# A minibinder against a TerB family tellurite resistance protein

Target sequence: MVYEENIIKMALYVACNDGVLSEEEEEQLVKSSLLNFPSLEQNKIDFWIEEFFEEDLLLENYCDKIAGLEDRLIALKIAIETASADGLDLRENLALSRVISYWNISWEEITSV

Starting binder: QTLFDMDEDEIRNHAERQLEQAREAVERIEDGDEDALTKDELREAAEGFWRLFSAVVPSASPEVIRLIRRKYSEYADIVA

A model of the two together, with the target as the first chain:
């Protein structure tokens, strides 16, 4: 599985409340992804978005594929930017909190990004 | 617009929307909605979000930090 794919799909897991990605969230996901991965082609991101909605995978499946702290912090930043593009709701808050807890990341580490 | 871009008025409005969502979520629990988040889930969501929100909001304005802390306290009372 491609490194950028794992990070982008984790961000999708957080942002896609009940299987819906709003236009604002999609635009922000693409923007945040290209900023962090400048050589990535947008058609790859579009393909991964479509694939994400077909997969029906669990939190652990996305989290376990990102191993290092630096990569996890990049994933969290992209996830937060994407999910907050049209205002976070409580289910997105919950998903985000669970990812942070699953990885056992401190709040101090999050603020260093 | 993301959490990283908000000014003080946008932060206040966002926090108020979160409080209203919490009130609605508690009402769904009281109504027996099977799809409602539980009280434990609402507390879990609050802890992650509000701590994160306070950490990522740009700067150091003591007034903004006090606003966020007050809104978190109000959230905690709603979901208690």
């Amino acid at each position: 599985m491609v490194y950028e794919e794992n990070i982008i799909k984790m961000a999708l897991y957080v942002a896609c409340n009940d299987g819906v990605l709003s236009e604002e969230e999609e635009e922000q996901l693409v923007k945040s992804s290209l900023l962090n991965f400048p050589s990535l082609e947008q058609n790859k991101i579009d393909f991964w978005i479509e694939e994400f909605f077909e997969e029906d995978l669990l939190l652990e499946n996305y989290c376990d594929k990102i191993a290092g702290l630096e990569d996890r912090l990049i994933a969290l930043k992209i996830a937060i930017e994407t999910a907050s593009a049209d205002g976070l709701d409580l289910r997105e808050n919950l998903a985000l909190s669970r990812v942070i807890s699953y990885w056992n990341i401190s709040w101090e580490e999050i603020t260093s990004v | 617009q993301t959490l990283f871009d908000m000014d003080e008025d946008e932060i206040r409005n966002h926090a108020e929307r979160q409080l209203e969502q919490a009130r609605e979520a508690v009402e769904r629990i009281e109504d027996g909605d099977e799809d409602a988040l539980t009280k434990d889930e609402l507390r879990e969501a609050a802890e992650g979000f509000w701590r994160l929100f306070s950490a990522v909001v740009p700067s150091a304005s003591p007034e903004v930090i006090r606003l966020i802390r007050r809104k978190y306290s109000e959230y905690a009372d709603i979901v208690a």

The site on this TerB family protein comprises helices and a loop at Gly87 to Asp89. The 80-residue binder meets it mainly through its N-terminal tail, its first two helices and the loop between them. Apart from target Gln28, residues named here with numbers below 77 are the binder's, and the rest are the target's.

All structures and binding outcomes are predictions, with no measured affinities behind them. Each mutant is made from, and compared with, the best design so far, called the template.

## Helix 2 and the N-terminal tail

The first mutant has valine in place of Glu41, which touches target Leu94 and forms a salt bridge with Arg98. It ranks lower. Valine keeps the Leu94 contact but cannot pair with arginine, the likely cost.

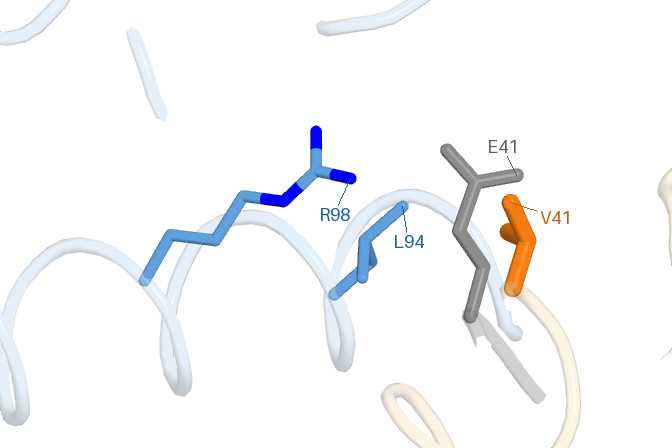
Valine in place of Glu41 near Leu94 and Arg98, with the old side chain gray, the new one orange and target residues blue. Throughout, dashed lines are the polar contacts of just the one model drawn; the text counts only contacts that most of the models share.

Alanine goes in place of Gly48, which grazes target Ser97 and Trp107. The modelled interaction gets stronger, and this becomes the template. The added methyl meets Asn93 and Trp107, probably filling a small gap while steadying the helix.

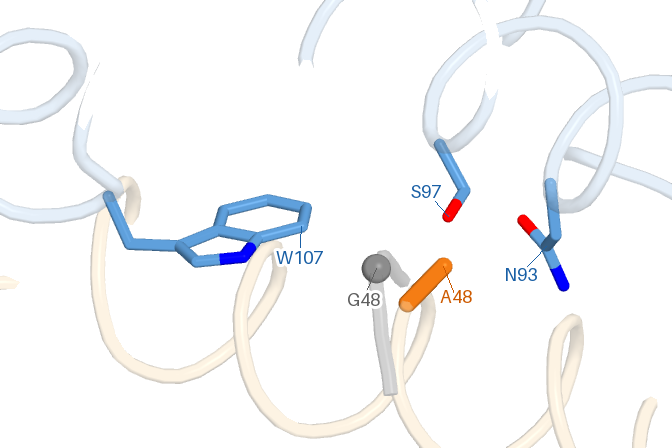
Alanine in place of Gly48, with target Asn93, Ser97 and Trp107.

Lysines in place of Leu3 and Arg17 accompany glycine in place of Ala25. Leu3 contacts target Ile80 and Ser84, Arg17 hydrogen-bonds to the backbone of Asp86 and Gly87, and Ala25 brushes Leu90. The mutant ranks lower. Lys17 preserves those bonds, but positions 3 and 25 lack steady contacts and the tail leaves Glu81, suggesting that Leu3 anchors it.

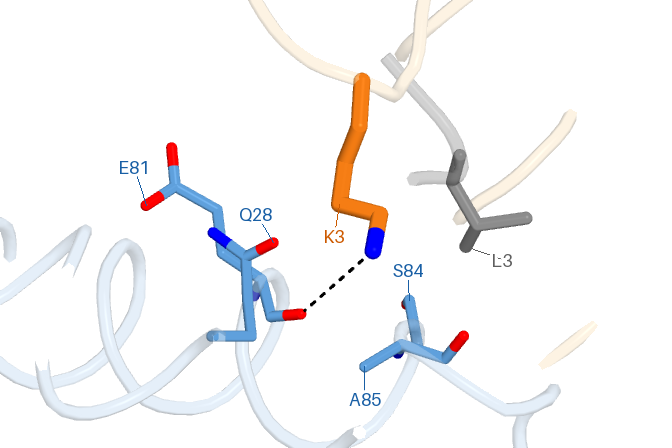
Lysine in place of Leu3 near target Glu81 and Ser84, with the old binder overlaid on the new pose.

Alanine in place of Arg17, the partner of target Asp86 and Gly87, comes with aspartate in place of Ala45, which touches Leu90. The modelled interaction weakens. Asp45 hydrogen-bonds to Asn93, but Ala17 disengages. Either the lost arginine bonds or a charge between Leu90 and Leu94 could be responsible.

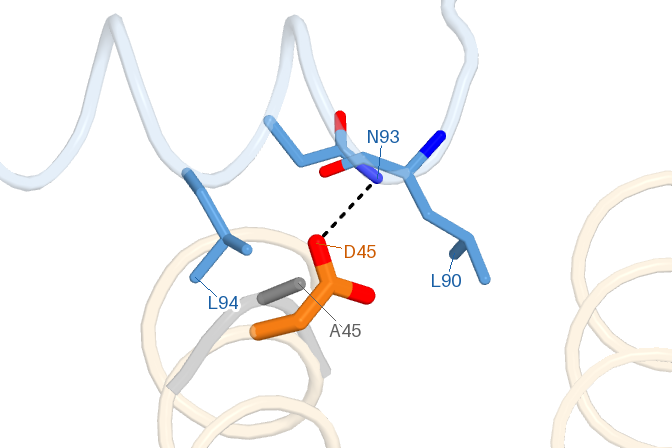
Aspartate in place of Ala45, among target Leu90, Asn93 and Leu94.

Next come proline in place of Ala22 and valines in place of Glu44 and Ala55. Glu44 contacts target Leu94 and pairs with Arg98, while Ala22 skims Leu90 and Ala55 skims Trp107 and Thr111. This combination ranks lower. Val55 rests on Thr111, but Val44 loses the salt bridge, and proline may distort helix 1.

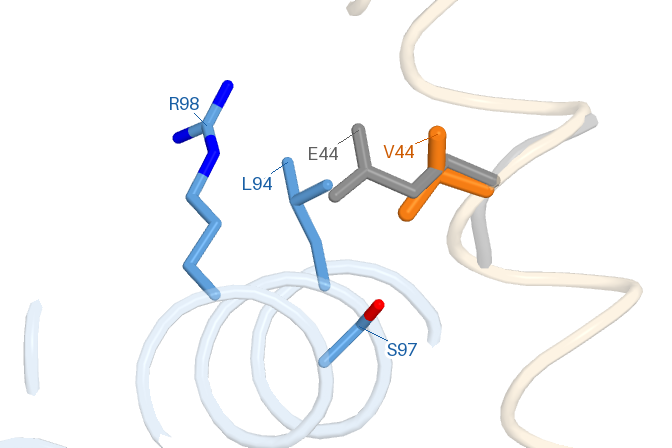
Valine in place of Glu44, beside target Leu94 and Arg98.

Another mutant carries serine in place of Gln1, tyrosine in place of Phe4 and leucine in place of Ala55. Gln1 hardly reaches target Ser84 and Ala85, Phe4 lies against Lys77, Ile80, Glu81 and Val113, and Ala55 sits near Trp107 and Thr111. It ranks higher, and all three changes carry forward. Ser1 stays peripheral, and Tyr4 keeps all but Val113. Leu55 now packs against Trp107 and Thr111, a plausible but unisolated source of the gain.

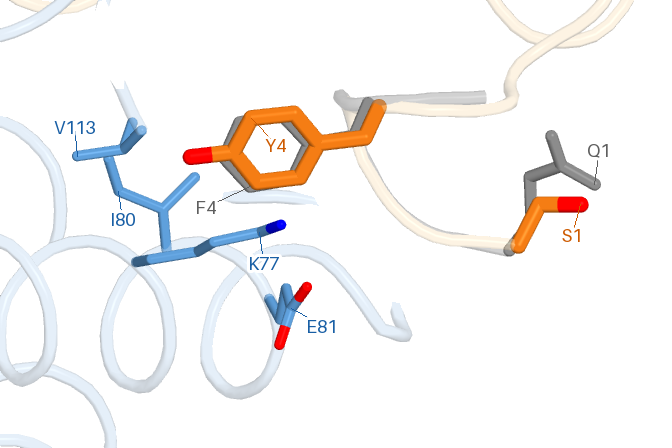
Tyrosine in place of Phe4 and serine in place of Gln1, with target Lys77, Ile80 and Glu81.

## The connecting loop and the face of helix 2

Serine in place of Thr2 joins tyrosine in place of Ala22 and glutamate in place of Ala48. Thr2 touches target Gln28 and Glu81, Ala22 grazes Leu90, and Ala48 now rests on Ser97. The mutant ranks far lower, with no reliable bound arrangement. Crowding a charge into position 48 is one possible cause.

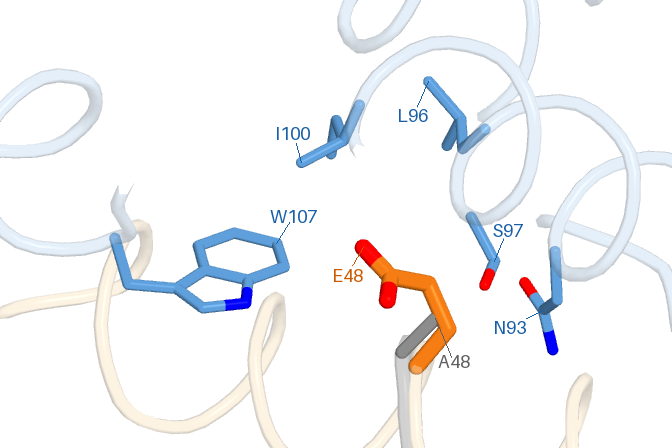
Glutamate in place of Ala48, with target Asn93, Ser97 and Trp107.

Alanine goes in place of Leu37, a loop residue lying against target Arg91. The modelled interaction gets much weaker, and the binder cannot be placed with confidence. Leucine's bulk may brace the loop against the target.

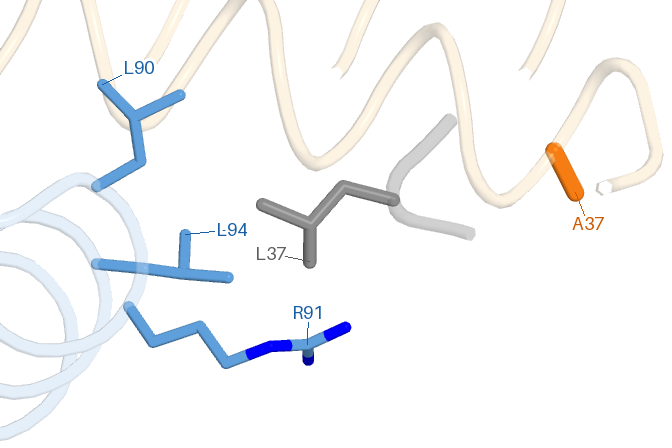
Alanine in place of Leu37, overlaid on the earlier pose beside target Leu90, Arg91 and Leu94.

Glycine in place of Asp35, whose backbone bonds to target Arg91, is paired with leucine in place of Val56, which has no stable contact. The ranking is essentially unchanged, so the template stays. Gly35 keeps the bond, which needs no side chain. Leu56 reaches Ile80, Ile110 and Thr111, perhaps offset by contacts lost at Asn93 and Ser97.

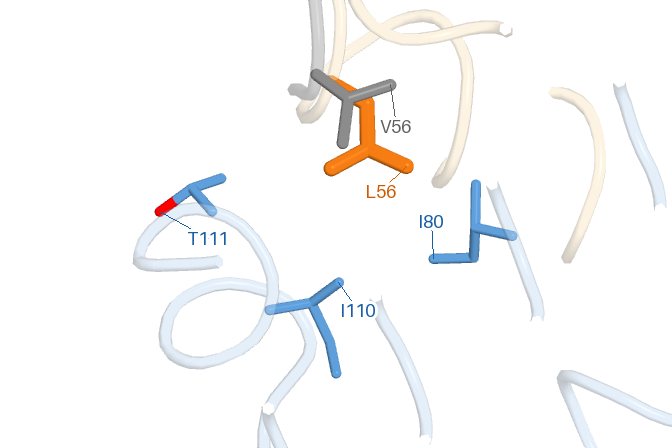
Leucine in place of Val56, with target Ile80, Ile110 and Thr111.

Threonine stands in place of Ser1, at the fringe of target Ser84 and Ala85, and histidine in place of Ala45, now against Asn93 and Leu94. The pair ranks far lower. Thr1 remains peripheral, while His45 hydrogen-bonds to Asn93 and trades Leu94 for Leu90. Its ring may be too large for helix 2 to sit closely.

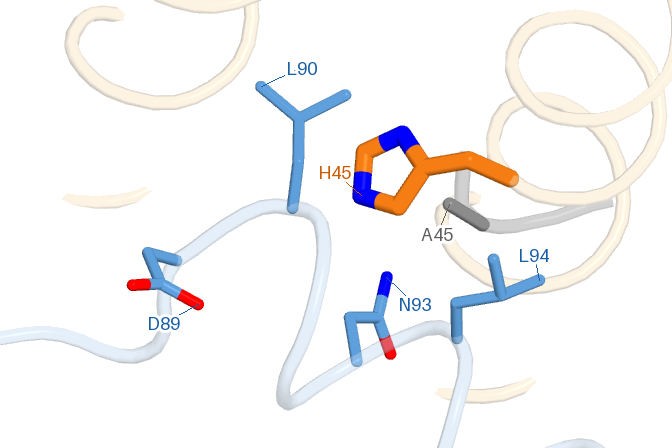
Histidine in place of Ala45, near target Leu90, Asn93 and Leu94.

## Around target Leu88, Leu90 and Trp107

Glutamate in place of His14, which touches target Gly87, comes with asparagine in place of Arg51, which touches Trp107. The modelled interaction strengthens, and both enter the template. Glu14 hydrogen-bonds to the Leu88 backbone, Asn51 retains Trp107, and binder Arg28 no longer lies close to target Arg91. The new bond and reduced repulsion may both help, though neither change is tested alone.

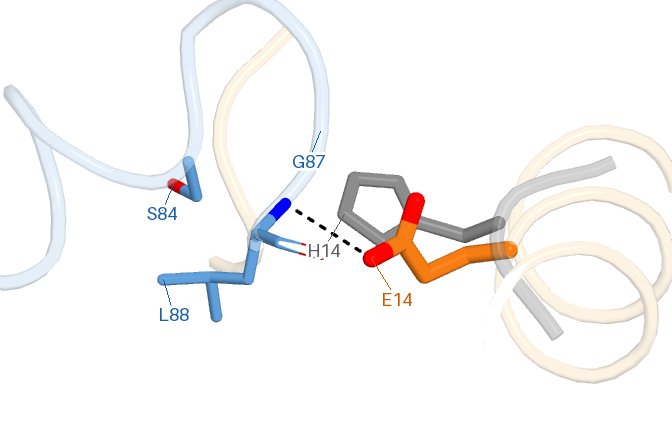
Glutamate in place of His14, beside target Gly87 and Leu88.

Phenylalanine goes in place of Tyr75, which reaches target Leu90 from helix 3. This ranks lower. The ring still meets Leu90, and although contacts shift elsewhere, they do not clearly explain why the hydroxyl matters.

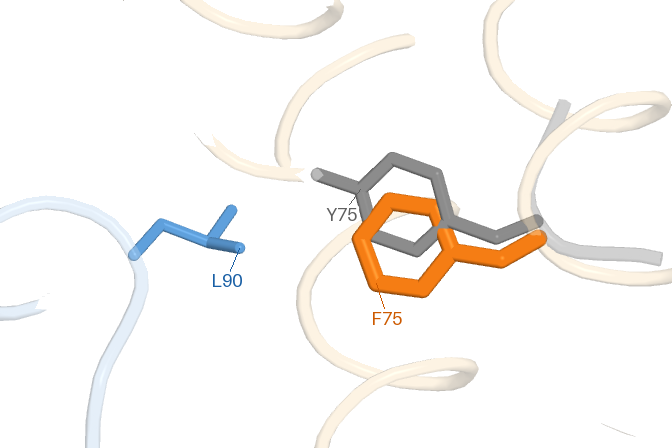
Phenylalanine in place of Tyr75, with target Leu90.

With threonine in place of Ala48, the neighbour of target Ser97, the modelled interaction gets weaker. Thr48 meets Asn93 and Trp107, but Ala45 loses Asn93 and Leu3 loses packing against Ser84 and Leu88. A branched side chain probably overfills the space that suits alanine.

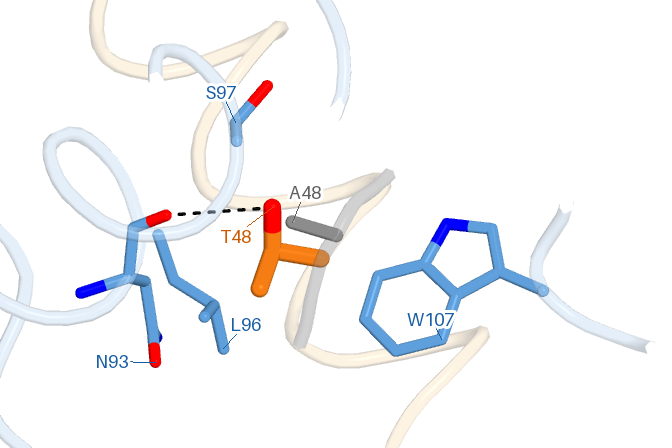
Threonine in place of Ala48, among target Asn93, Ser97 and Trp107.

Threonine in place of Ala48 returns alongside glutamate in place of Gln21 and glycine in place of Ala22. Gln21 hydrogen-bonds to the backbone of target Leu88 and Leu90, and Ala22 brushes Leu90. The mutant ranks lower. Thr48 bonds to Ser97, but the backbone bonds from positions 21 and 14 vanish. Their loss may contribute, as may glycine's flexibility and threonine's bulk.

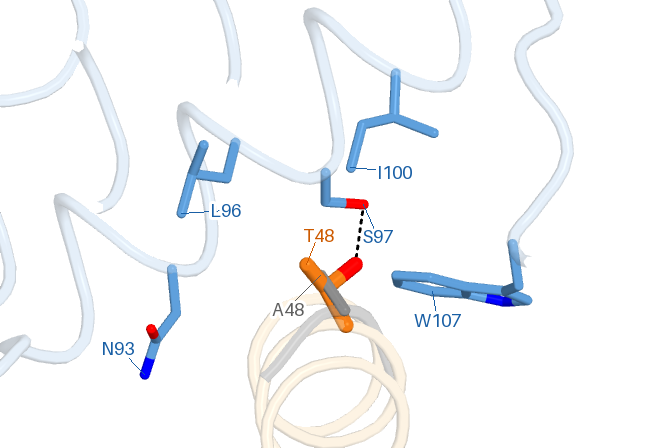
Threonine in place of Ala48, with target Leu96, Ser97 and Ile100.

## From the Arg98 edge across to the tail

Serine in place of Glu41 and phenylalanine in place of Glu44 accompany tryptophan in place of Phe49. Both glutamates pair with target Arg98, and Phe49 contacts Leu88 and Asn93. The modelled interaction becomes far weaker. Phe44 spreads from Leu94 to Ser101, but the salt bridges disappear and Trp49 only grazes Asn93. Lost charge pairing and a poorly fitting ring are both plausible causes.

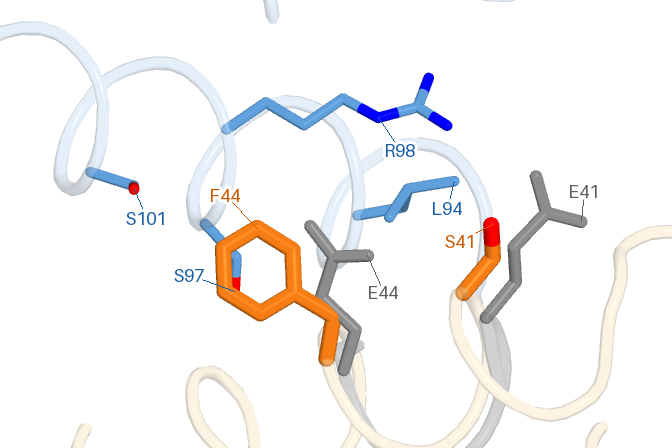
Phenylalanine in place of Glu44 and serine in place of Glu41, near target Leu94 and Arg98.

Glycine goes in place of Leu37, which in this template touches target Leu90 and Arg91. It ranks far lower and yields no trustworthy pose. As with alanine, the loop seems to need a larger hydrophobic side chain.

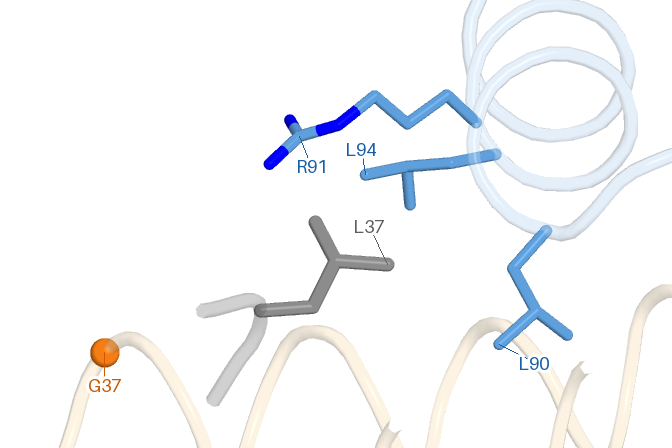
Glycine in place of Leu37, overlaid on the earlier pose beside target Leu90 and Arg91.

Tyrosine in place of Thr2 joins arginine in place of Tyr4 and methionine in place of Ala45. The old tail residues cover target Gln28, Lys77, Ile80 and Glu81, while Ala45 meets Asn93 and Leu94. The ranking falls sharply. The binder shifts: Tyr2 takes over Leu3's site, Arg4 bonds to the backbone of Thr111 and Val113, and Met45 touches Leu90. Either the rearranged tail or bulk at position 45 could be the cause.

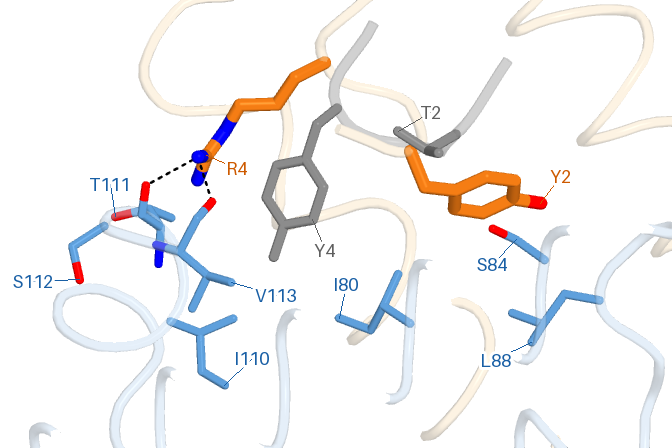
Arginine in place of Tyr4 and tyrosine in place of Thr2 near target Ile80, Ser84 and Thr111, with the old binder overlaid on the new pose.

Glutamate in place of Gln21, the backbone partner of target Leu88 and Leu90, comes with isoleucine in place of Leu55, which lies against Trp107 and Thr111. The modelled interaction weakens. Glu21 keeps its packing but loses the hydrogen bonds, probably because it lacks glutamine's amide donor, and Ile55 loses Trp107. Either loss could matter.

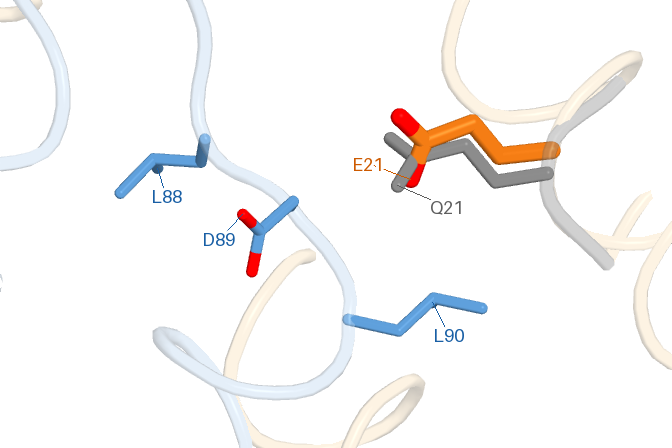
Glutamate in place of Gln21, beside target Leu88, Asp89 and Leu90.

## The whole interface

The best design carries Ser1, Tyr4, Glu14, Ala48, Asn51 and Leu55. It ranks far higher than the start, and its interface is predicted with confidence.

Final sequence: STLYDMDEDEIRNEAERQLEQAREAVERIEDGDEDALTKDELREAAEAFWNLFSLVVPSASPEVIRLIRRKYSEYADIVA

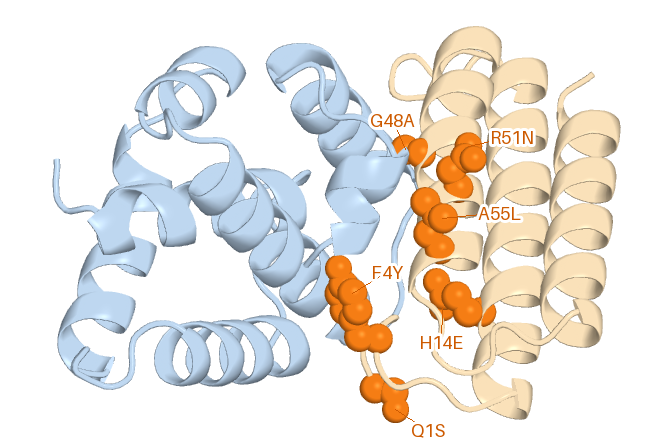
The final complex, with the target pale blue, the binder pale orange and side chains that differ from the start as orange spheres.

The predictions favor hydrophobic or aromatic side chains across the site: binder Leu37 against target Leu90 and Arg91, Tyr75 against Leu90, Leu3 and Tyr4 around Ile80, Phe49 on Leu88, and Leu52 and Leu55 beside Trp107. They also favor hydrogen bonds from Glu14, Gln18 and Gln21 to the backbone around Leu88, and glutamates at 41 and 44 facing Arg98. Where helix 2 passes Asn93 and Ser97, alanine is preferred at 45 and 48.

Single changes support the preferences at 37, 41, 48 and 75, while the others rest on combined changes or modelled contacts. On these predictions, avoid shrinking Leu37, removing Tyr75's hydroxyl, stripping Arg98 of acidic partners, putting positive charges at 3 or 4, and placing anything larger than alanine at 45 or 48.